User: The target is a DUF4185 domain-containing protein from Rhodococcus.

Target sequence: MSVQFLGGEFVMLYGNEANGTIEMRTSARPEGPWSEARVLVPHREIGGLYAPFIHPWSTDTDLYFTASRWGDYNVILLRTTLS

Starting antibody Fv, numbered sequentially along each chain: VH: EVQLVQSGAEVKKPGSSVKVSCKASGGNFKDYLFSWVRQAPGQGLEWMGGIVPIFDKANYAQKFQGRVTITADESTSTAYMELSSLRSEDTAVYYCARLDIFLDDSSVSWGQGTLVTVSS VL: NFMLTQPHSVSESPGKTVTISCTRSSGNIGYSDIYWYQQRPGSAPTTVIYRGNKRPSGVPDRFSGSIDSSSNSASLTISGLKTEDEADYYCQSLDYIIFIAVFGGGTKLTVL

Advisor: All the structures and binding outcomes here are predicted rather than measured.

User: VH Lys57, in CDR-H2, rests against target Trp57. By your best estimate, does Lys57Tyr strengthen, weaken or preserve binding?

Advisor: Strengthens, by this estimate, making this the running best. Tyrosine keeps the contact, perhaps with a broader face for the indole. VL Asn53 gains a hydrogen bond to target Asp72 and VL Phe99 reaches target Leu77, while VL Arg51 loses its bond to target Val75.

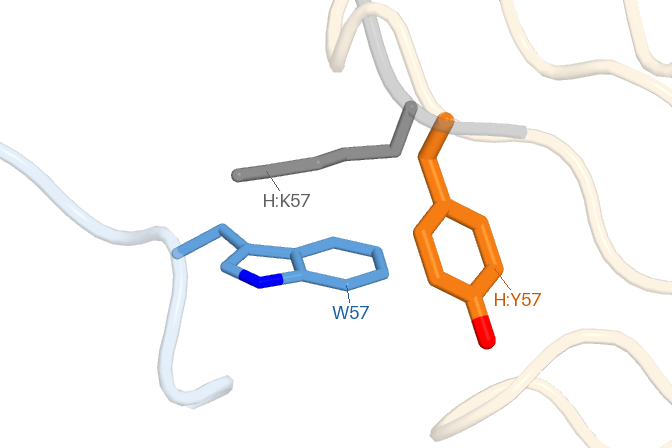
VH Lys57Tyr beside target Trp57, with the old side chain gray, the new one orange and the target blue. Each close-up shows one of several predicted models, with close polar atoms joined by dashes; some don't hold up in repeat predictions, and the text doesn't count them.

User: VH Asp31 forms a salt bridge with target Arg79, VL Gly52 grazes target Asn74, and VL Tyr96 contacts target His55 and Leu77. Evaluate VH Asp31Glu with VL Gly52Glu and Tyr96Thr: better, worse or equivalent?

Advisor: A far worse binder, as predicted. No reliable pose emerges, so contacts cannot explain it, and no single substitution can be blamed.

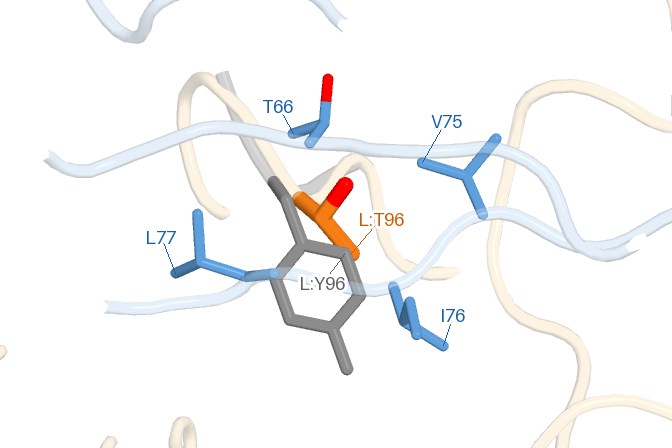
VL Tyr96Thr laid onto the earlier pose, near target Thr66, Val75, Ile76 and Leu77.

User: VL Ile29, in CDR-L1, has no consistent target contact. Does Ile29Ser push affinity up or down?

Advisor: Neither direction, the prediction suggests, so isoleucine stays. Serine also makes no lasting contact. VL Tyr31 meets target Phe53, possibly offsetting lost VL contacts with target Asp72 and Leu77.

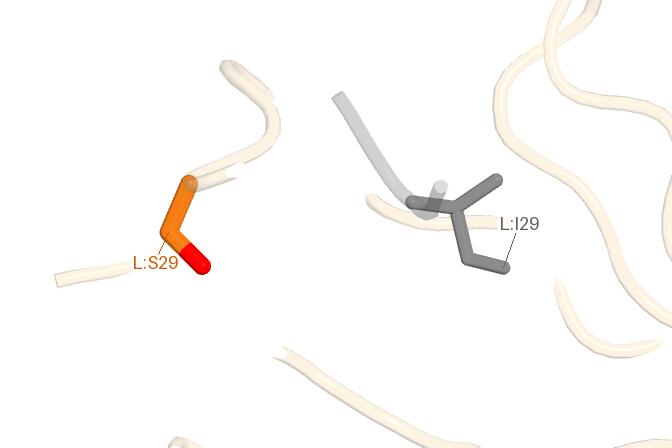
VL Ile29Ser, with the old binder laid onto the new pose.

User: VH Tyr57 lies against target Trp57, VL Asp33 brushes target Asn74 and Val75, and VL Ile98 has no regular partner. Should VH Tyr57Lys with VL Asp33Val and Ile98Thr keep, gain or lose binding?

Advisor: It is expected to gain binding, and all three enter the running best. The lysine still meets target Trp57, which the threonine skims. The valine packs against target Val75, and VL Arg51 engages target Asn74 more fully. Replacing a charge beside a hydrophobic strand residue plausibly helps, though no design isolates that change.

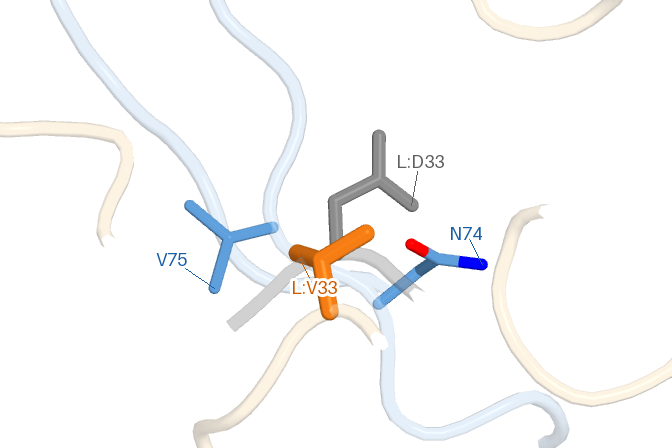
VL Asp33Val beside target Asn74 and Val75.

User: VH Asp104, in CDR-H3, forms a salt bridge with target Arg69. Does Asp104Glu strengthen, weaken or preserve binding?

Advisor: Strengthens, by this estimate, and it joins the running best. Glutamate keeps the bridge and adds packing against target Ile76. Its extra reach seems to outweigh approaching the like charge of target Asp72.

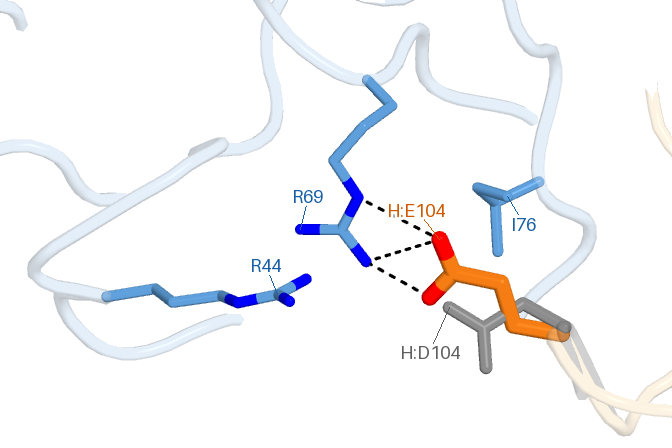
VH Asp104Glu with target Arg44, Arg69 and Ile76.

User: VH Phe55 sits against target Trp57 and Tyr64, VH Asn59 skims that tryptophan, and VH Phe102 covers target Tyr64, Leu77 and Arg79. Evaluate Phe55Gln, Asn59Ser and Phe102Ile together: better, worse or equivalent?

Advisor: Far worse in the prediction, which cannot place the antibody with confidence. Removing two rings from a largely hydrophobic patch is a plausible cause, but their shares are unknown.

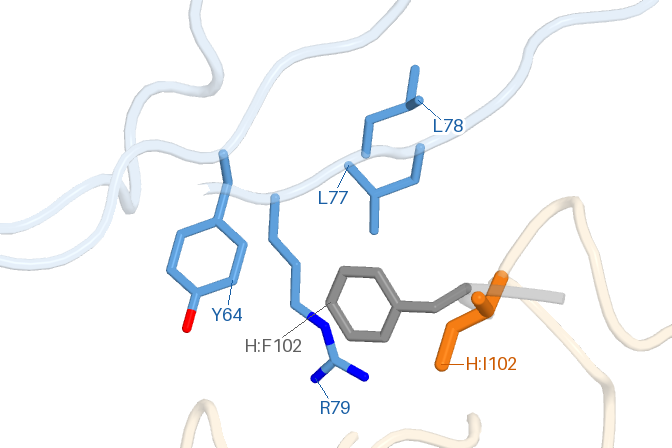
VH Phe102Ile laid onto the earlier pose, near target Tyr64, Leu77, Leu78 and Arg79.

User: VL Ile97, in CDR-L3, nestles against target Phe53 and Pro56, with a backbone hydrogen bond to target His55. Does Ile97Pro push affinity up or down?

Advisor: Sharply down, as modelled. Proline keeps the bond and leans on the histidine, but leaves target Phe53 and Pro56. That patch probably needs isoleucine's projecting side chain.

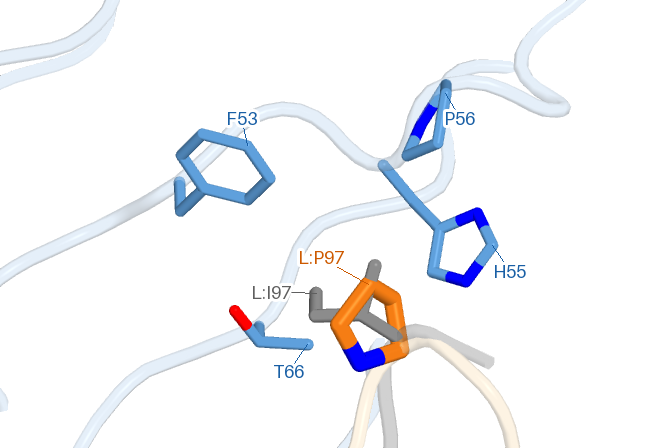
VL Ile97Pro with target Phe53, His55, Pro56 and Thr66.

User: VH Ile101 contacts target Leu77, VL Gly30 grazes target Tyr73, and VL Phe99 rests on target Trp57. Should VH Ile101Leu with VL Gly30Asp and Phe99Ser keep, gain or lose binding?

Advisor: It is expected to lose heavily, and no dependable pose appears. Losing the ring against the tryptophan may matter, though either other substitution could contribute.

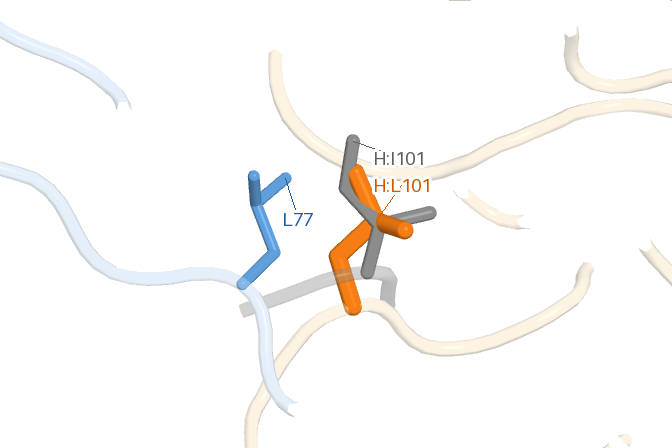
VH Ile101Leu laid onto the earlier pose, beside target Leu77.

User: VH Leu33, in CDR-H1, makes no stable target contact. Does Leu33Phe strengthen, weaken or preserve binding?

Advisor: Weakens, by this estimate. Phenylalanine finds no partner either, while VL Arg51 trades its side-chain contacts with target Asn74 for a backbone bond. The bulk may disturb neighboring loops, but the contacts give no clear cause.

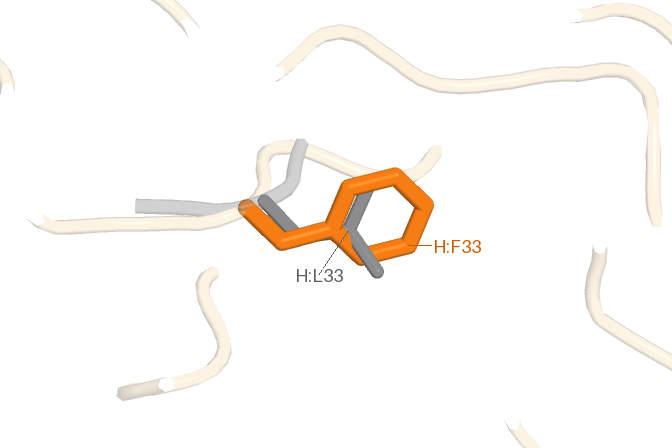
A close-up of VH Leu33Phe.

User: VH Glu104 pairs with target Arg69 and lies against target Ile76. Evaluate Glu104Leu: better, worse or equivalent?

Advisor: A worse binder, as predicted. Leucine contacts target Ile46 and Ile76 but gives up the salt bridge. Aspartate offers the charge and leucine the packing, whereas glutamate apparently benefits from both.

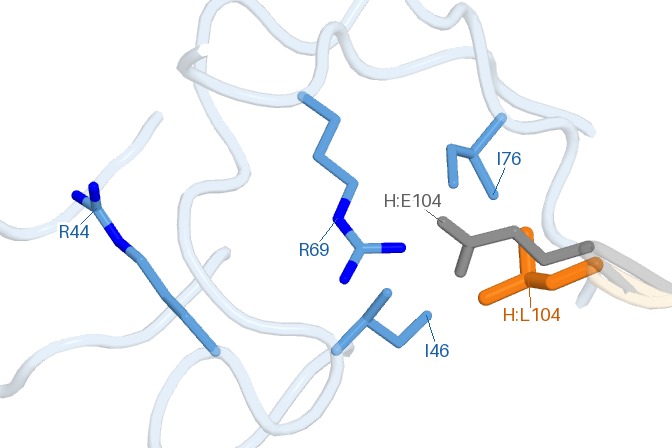
VH Glu104Leu with target Arg44, Ile46, Arg69 and Ile76.

User: VL Tyr96 leans on target Leu77 and makes a backbone hydrogen bond to target His55. Does Tyr96Trp push affinity up or down?

Advisor: Neither direction, as modelled, so tyrosine stays. Tryptophan preserves both contacts and adds target Val75, suggesting that either large aromatic serves.

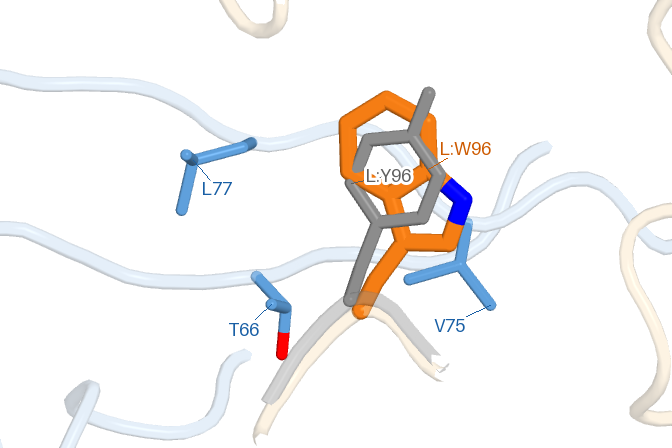
VL Tyr96Trp with target Thr66, Val75 and Leu77.

User: VH Ile101 meets target Leu77, VL Ile29 lacks a steady partner, and VL Gly30 brushes target Tyr73. Should VH Ile101Val with VL Ile29Ser and Gly30Arg keep, gain or lose binding?

Advisor: It is expected to keep it, leaving the running best unchanged. Valine still reaches target Leu77, serine meets target Tyr73, and arginine skims target Val75. A smaller branched residue seems tolerable at VH 101, at least in this combination.

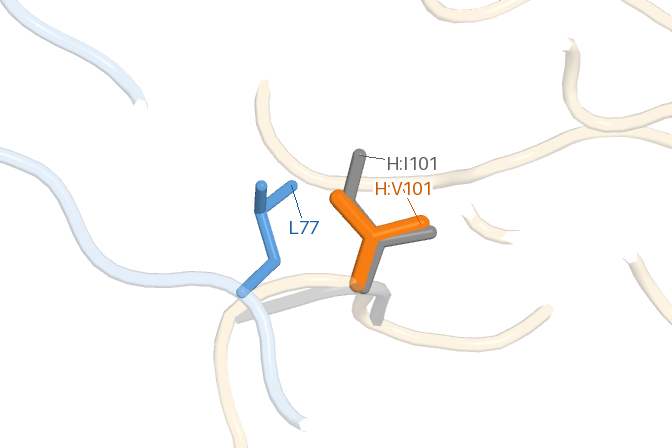
VH Ile101Val beside target Leu77.

User: VH Ile54, in CDR-H2, lightly touches target Tyr64 and Arg79. Does Ile54Phe strengthen, weaken or preserve binding?

Advisor: Weakens greatly, by this estimate. The ring does settle against target Tyr64, and VL Lys54 comes near the like charge of target Arg69. These contacts hardly explain so large a loss; the bulk may shift how the antibody sits.

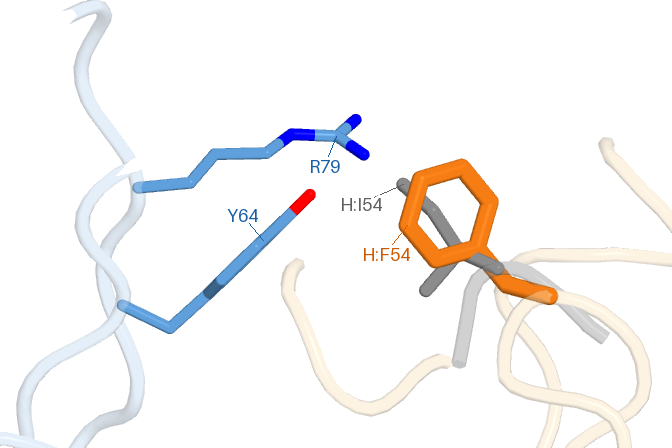
VH Ile54Phe with target Tyr64 and Arg79.

User: VH Phe55 contacts target Trp57 and Tyr64, VL Gly30 grazes target Tyr73, and VL Arg51 hydrogen-bonds to target Asn74 and the Val75 backbone. Evaluate VH Phe55Tyr with VL Gly30His and Arg51Lys: better, worse or equivalent?

Advisor: Far worse, as predicted, and in a different pose. Tyrosine lies against target Leu77 and bonds to its backbone, histidine meets target His43, and lysine only brushes target Arg44 and Glu45. Lysine may be unable to reproduce arginine's bonds, but the three effects cannot be separated.

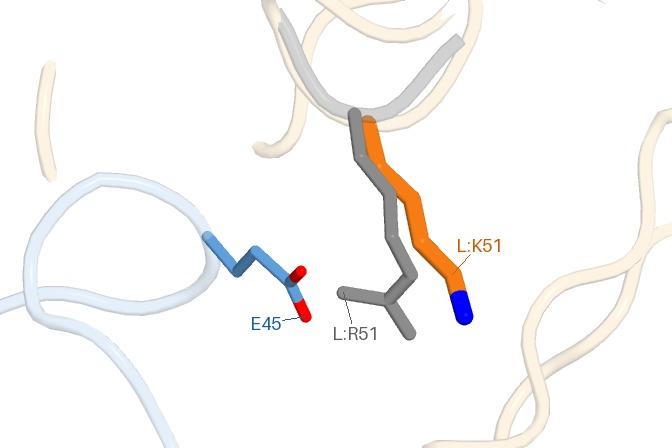
VL Arg51Lys near target Glu45, with the old binder laid onto the new pose.

User: VH Ile101 sits against target Leu77. Does Ile101Phe push affinity up or down?

Advisor: Far down, as modelled. The contact survives, but VH Glu104 leaves target Ile76 and VL Arg51 loses its hydrogen bond to target Asn74. The ring probably crowds a site suited to something smaller.

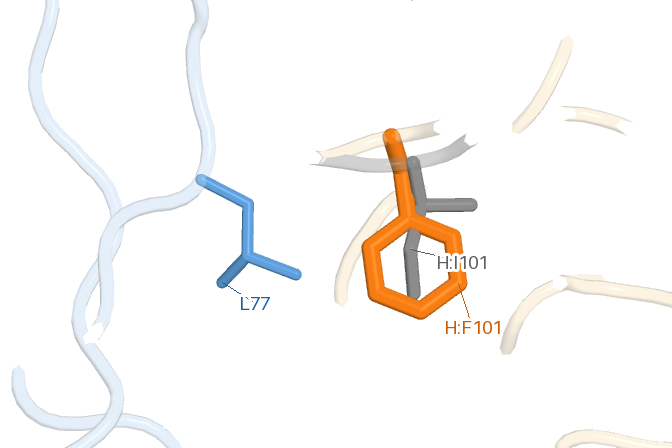
VH Ile101Phe beside target Leu77.

User: VL Tyr96 engages target His55 and Leu77. Should Tyr96Gln keep, gain or lose binding?

Advisor: It is expected to lose binding. Glutamine contacts target Val75 but gives up both original partners. Since tyrosine and tryptophan each keep them, a ring may help position the backbone for its hydrogen bond.

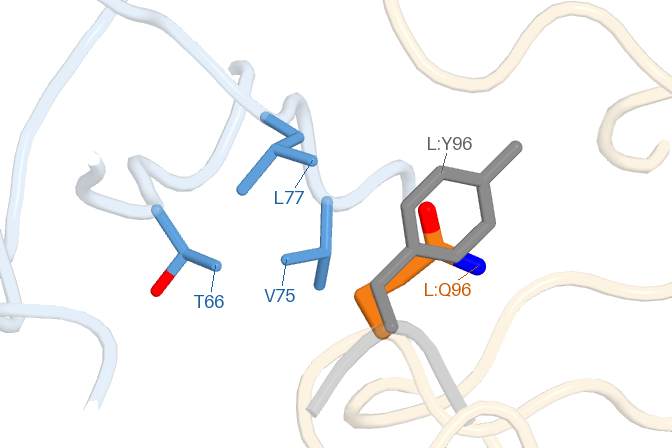
VL Tyr96Gln with target Thr66, Val75 and Leu77.

User: VH Ile54 skims target Tyr64 and Arg79, VH Phe55 rests on target Trp57 and Tyr64, and VL Asn53 grazes target Asp72. Do VH Ile54Val and Phe55Trp with VL Asn53Arg strengthen, weaken or preserve binding?

Advisor: They weaken it, by this estimate. Valine and arginine make only glancing contacts, while tryptophan keeps both partners and adds target His55. VL Arg51 loses its packing against target Asn74, but the cause remains unclear.

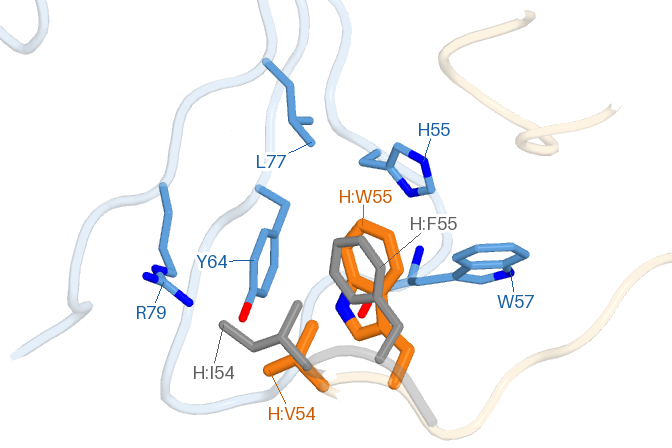
VH Phe55Trp and Ile54Val with target His55, Trp57, Tyr64, Leu77 and Arg79.

User: Which design is best overall?

Advisor: The one carrying VH Asp104Glu with VL Asp33Val and Ile98Thr. It is predicted to bind far better than the start, with moderate confidence in its interface.

Its sequence: VH: EVQLVQSGAEVKKPGSSVKVSCKASGGNFKDYLFSWVRQAPGQGLEWMGGIVPIFDKANYAQKFQGRVTITADESTSTAYMELSSLRSEDTAVYYCARLDIFLEDSSVSWGQGTLVTVSS VL: NFMLTQPHSVSESPGKTVTISCTRSSGNIGYSVIYWYQQRPGSAPTTVIYRGNKRPSGVPDRFSGSIDSSSNSASLTISGLKTEDEADYYCQSLDYITFIAVFGGGTKLTVL

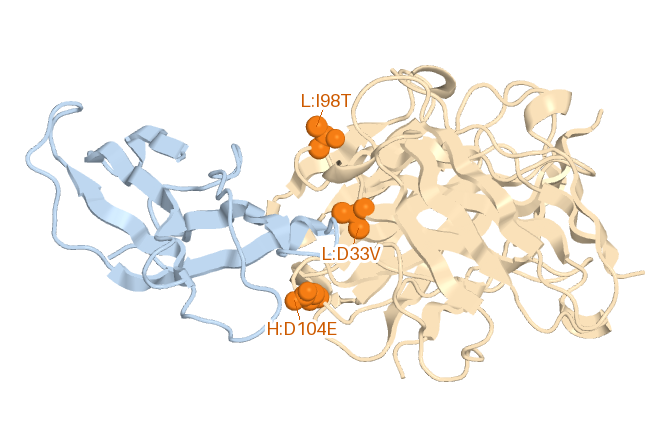
The whole complex, with the target pale blue, the binder pale orange and side chains that differ from the start as orange spheres.

User: What does this target want from a binder?

Advisor: The predictions favor well-fitted hydrophobic cover of target Trp57, Tyr64 and Leu77, using aromatics at VH 55, VH 102 and VL 99, although these are only varied in combinations. They also favor isoleucine or perhaps valine at VH 101, tyrosine or tryptophan at VL 96, isoleucine at VL 97 against target Phe53 and Pro56, and probably valine at VL 33 against target Val75.

The favored polar contacts are VH Glu104 with target Arg69, VH Asp31 with target Arg79, and VL Arg51 with target Asn74 and Val75. Only the first of these positions is varied alone, and it appears to need both charge and reach.

The predictions argue against phenylalanine at VH 33, 54 or 101, leucine at VH 104, glutamine at VL 96 and proline at VL 97. Fit seems to matter more here than added bulk.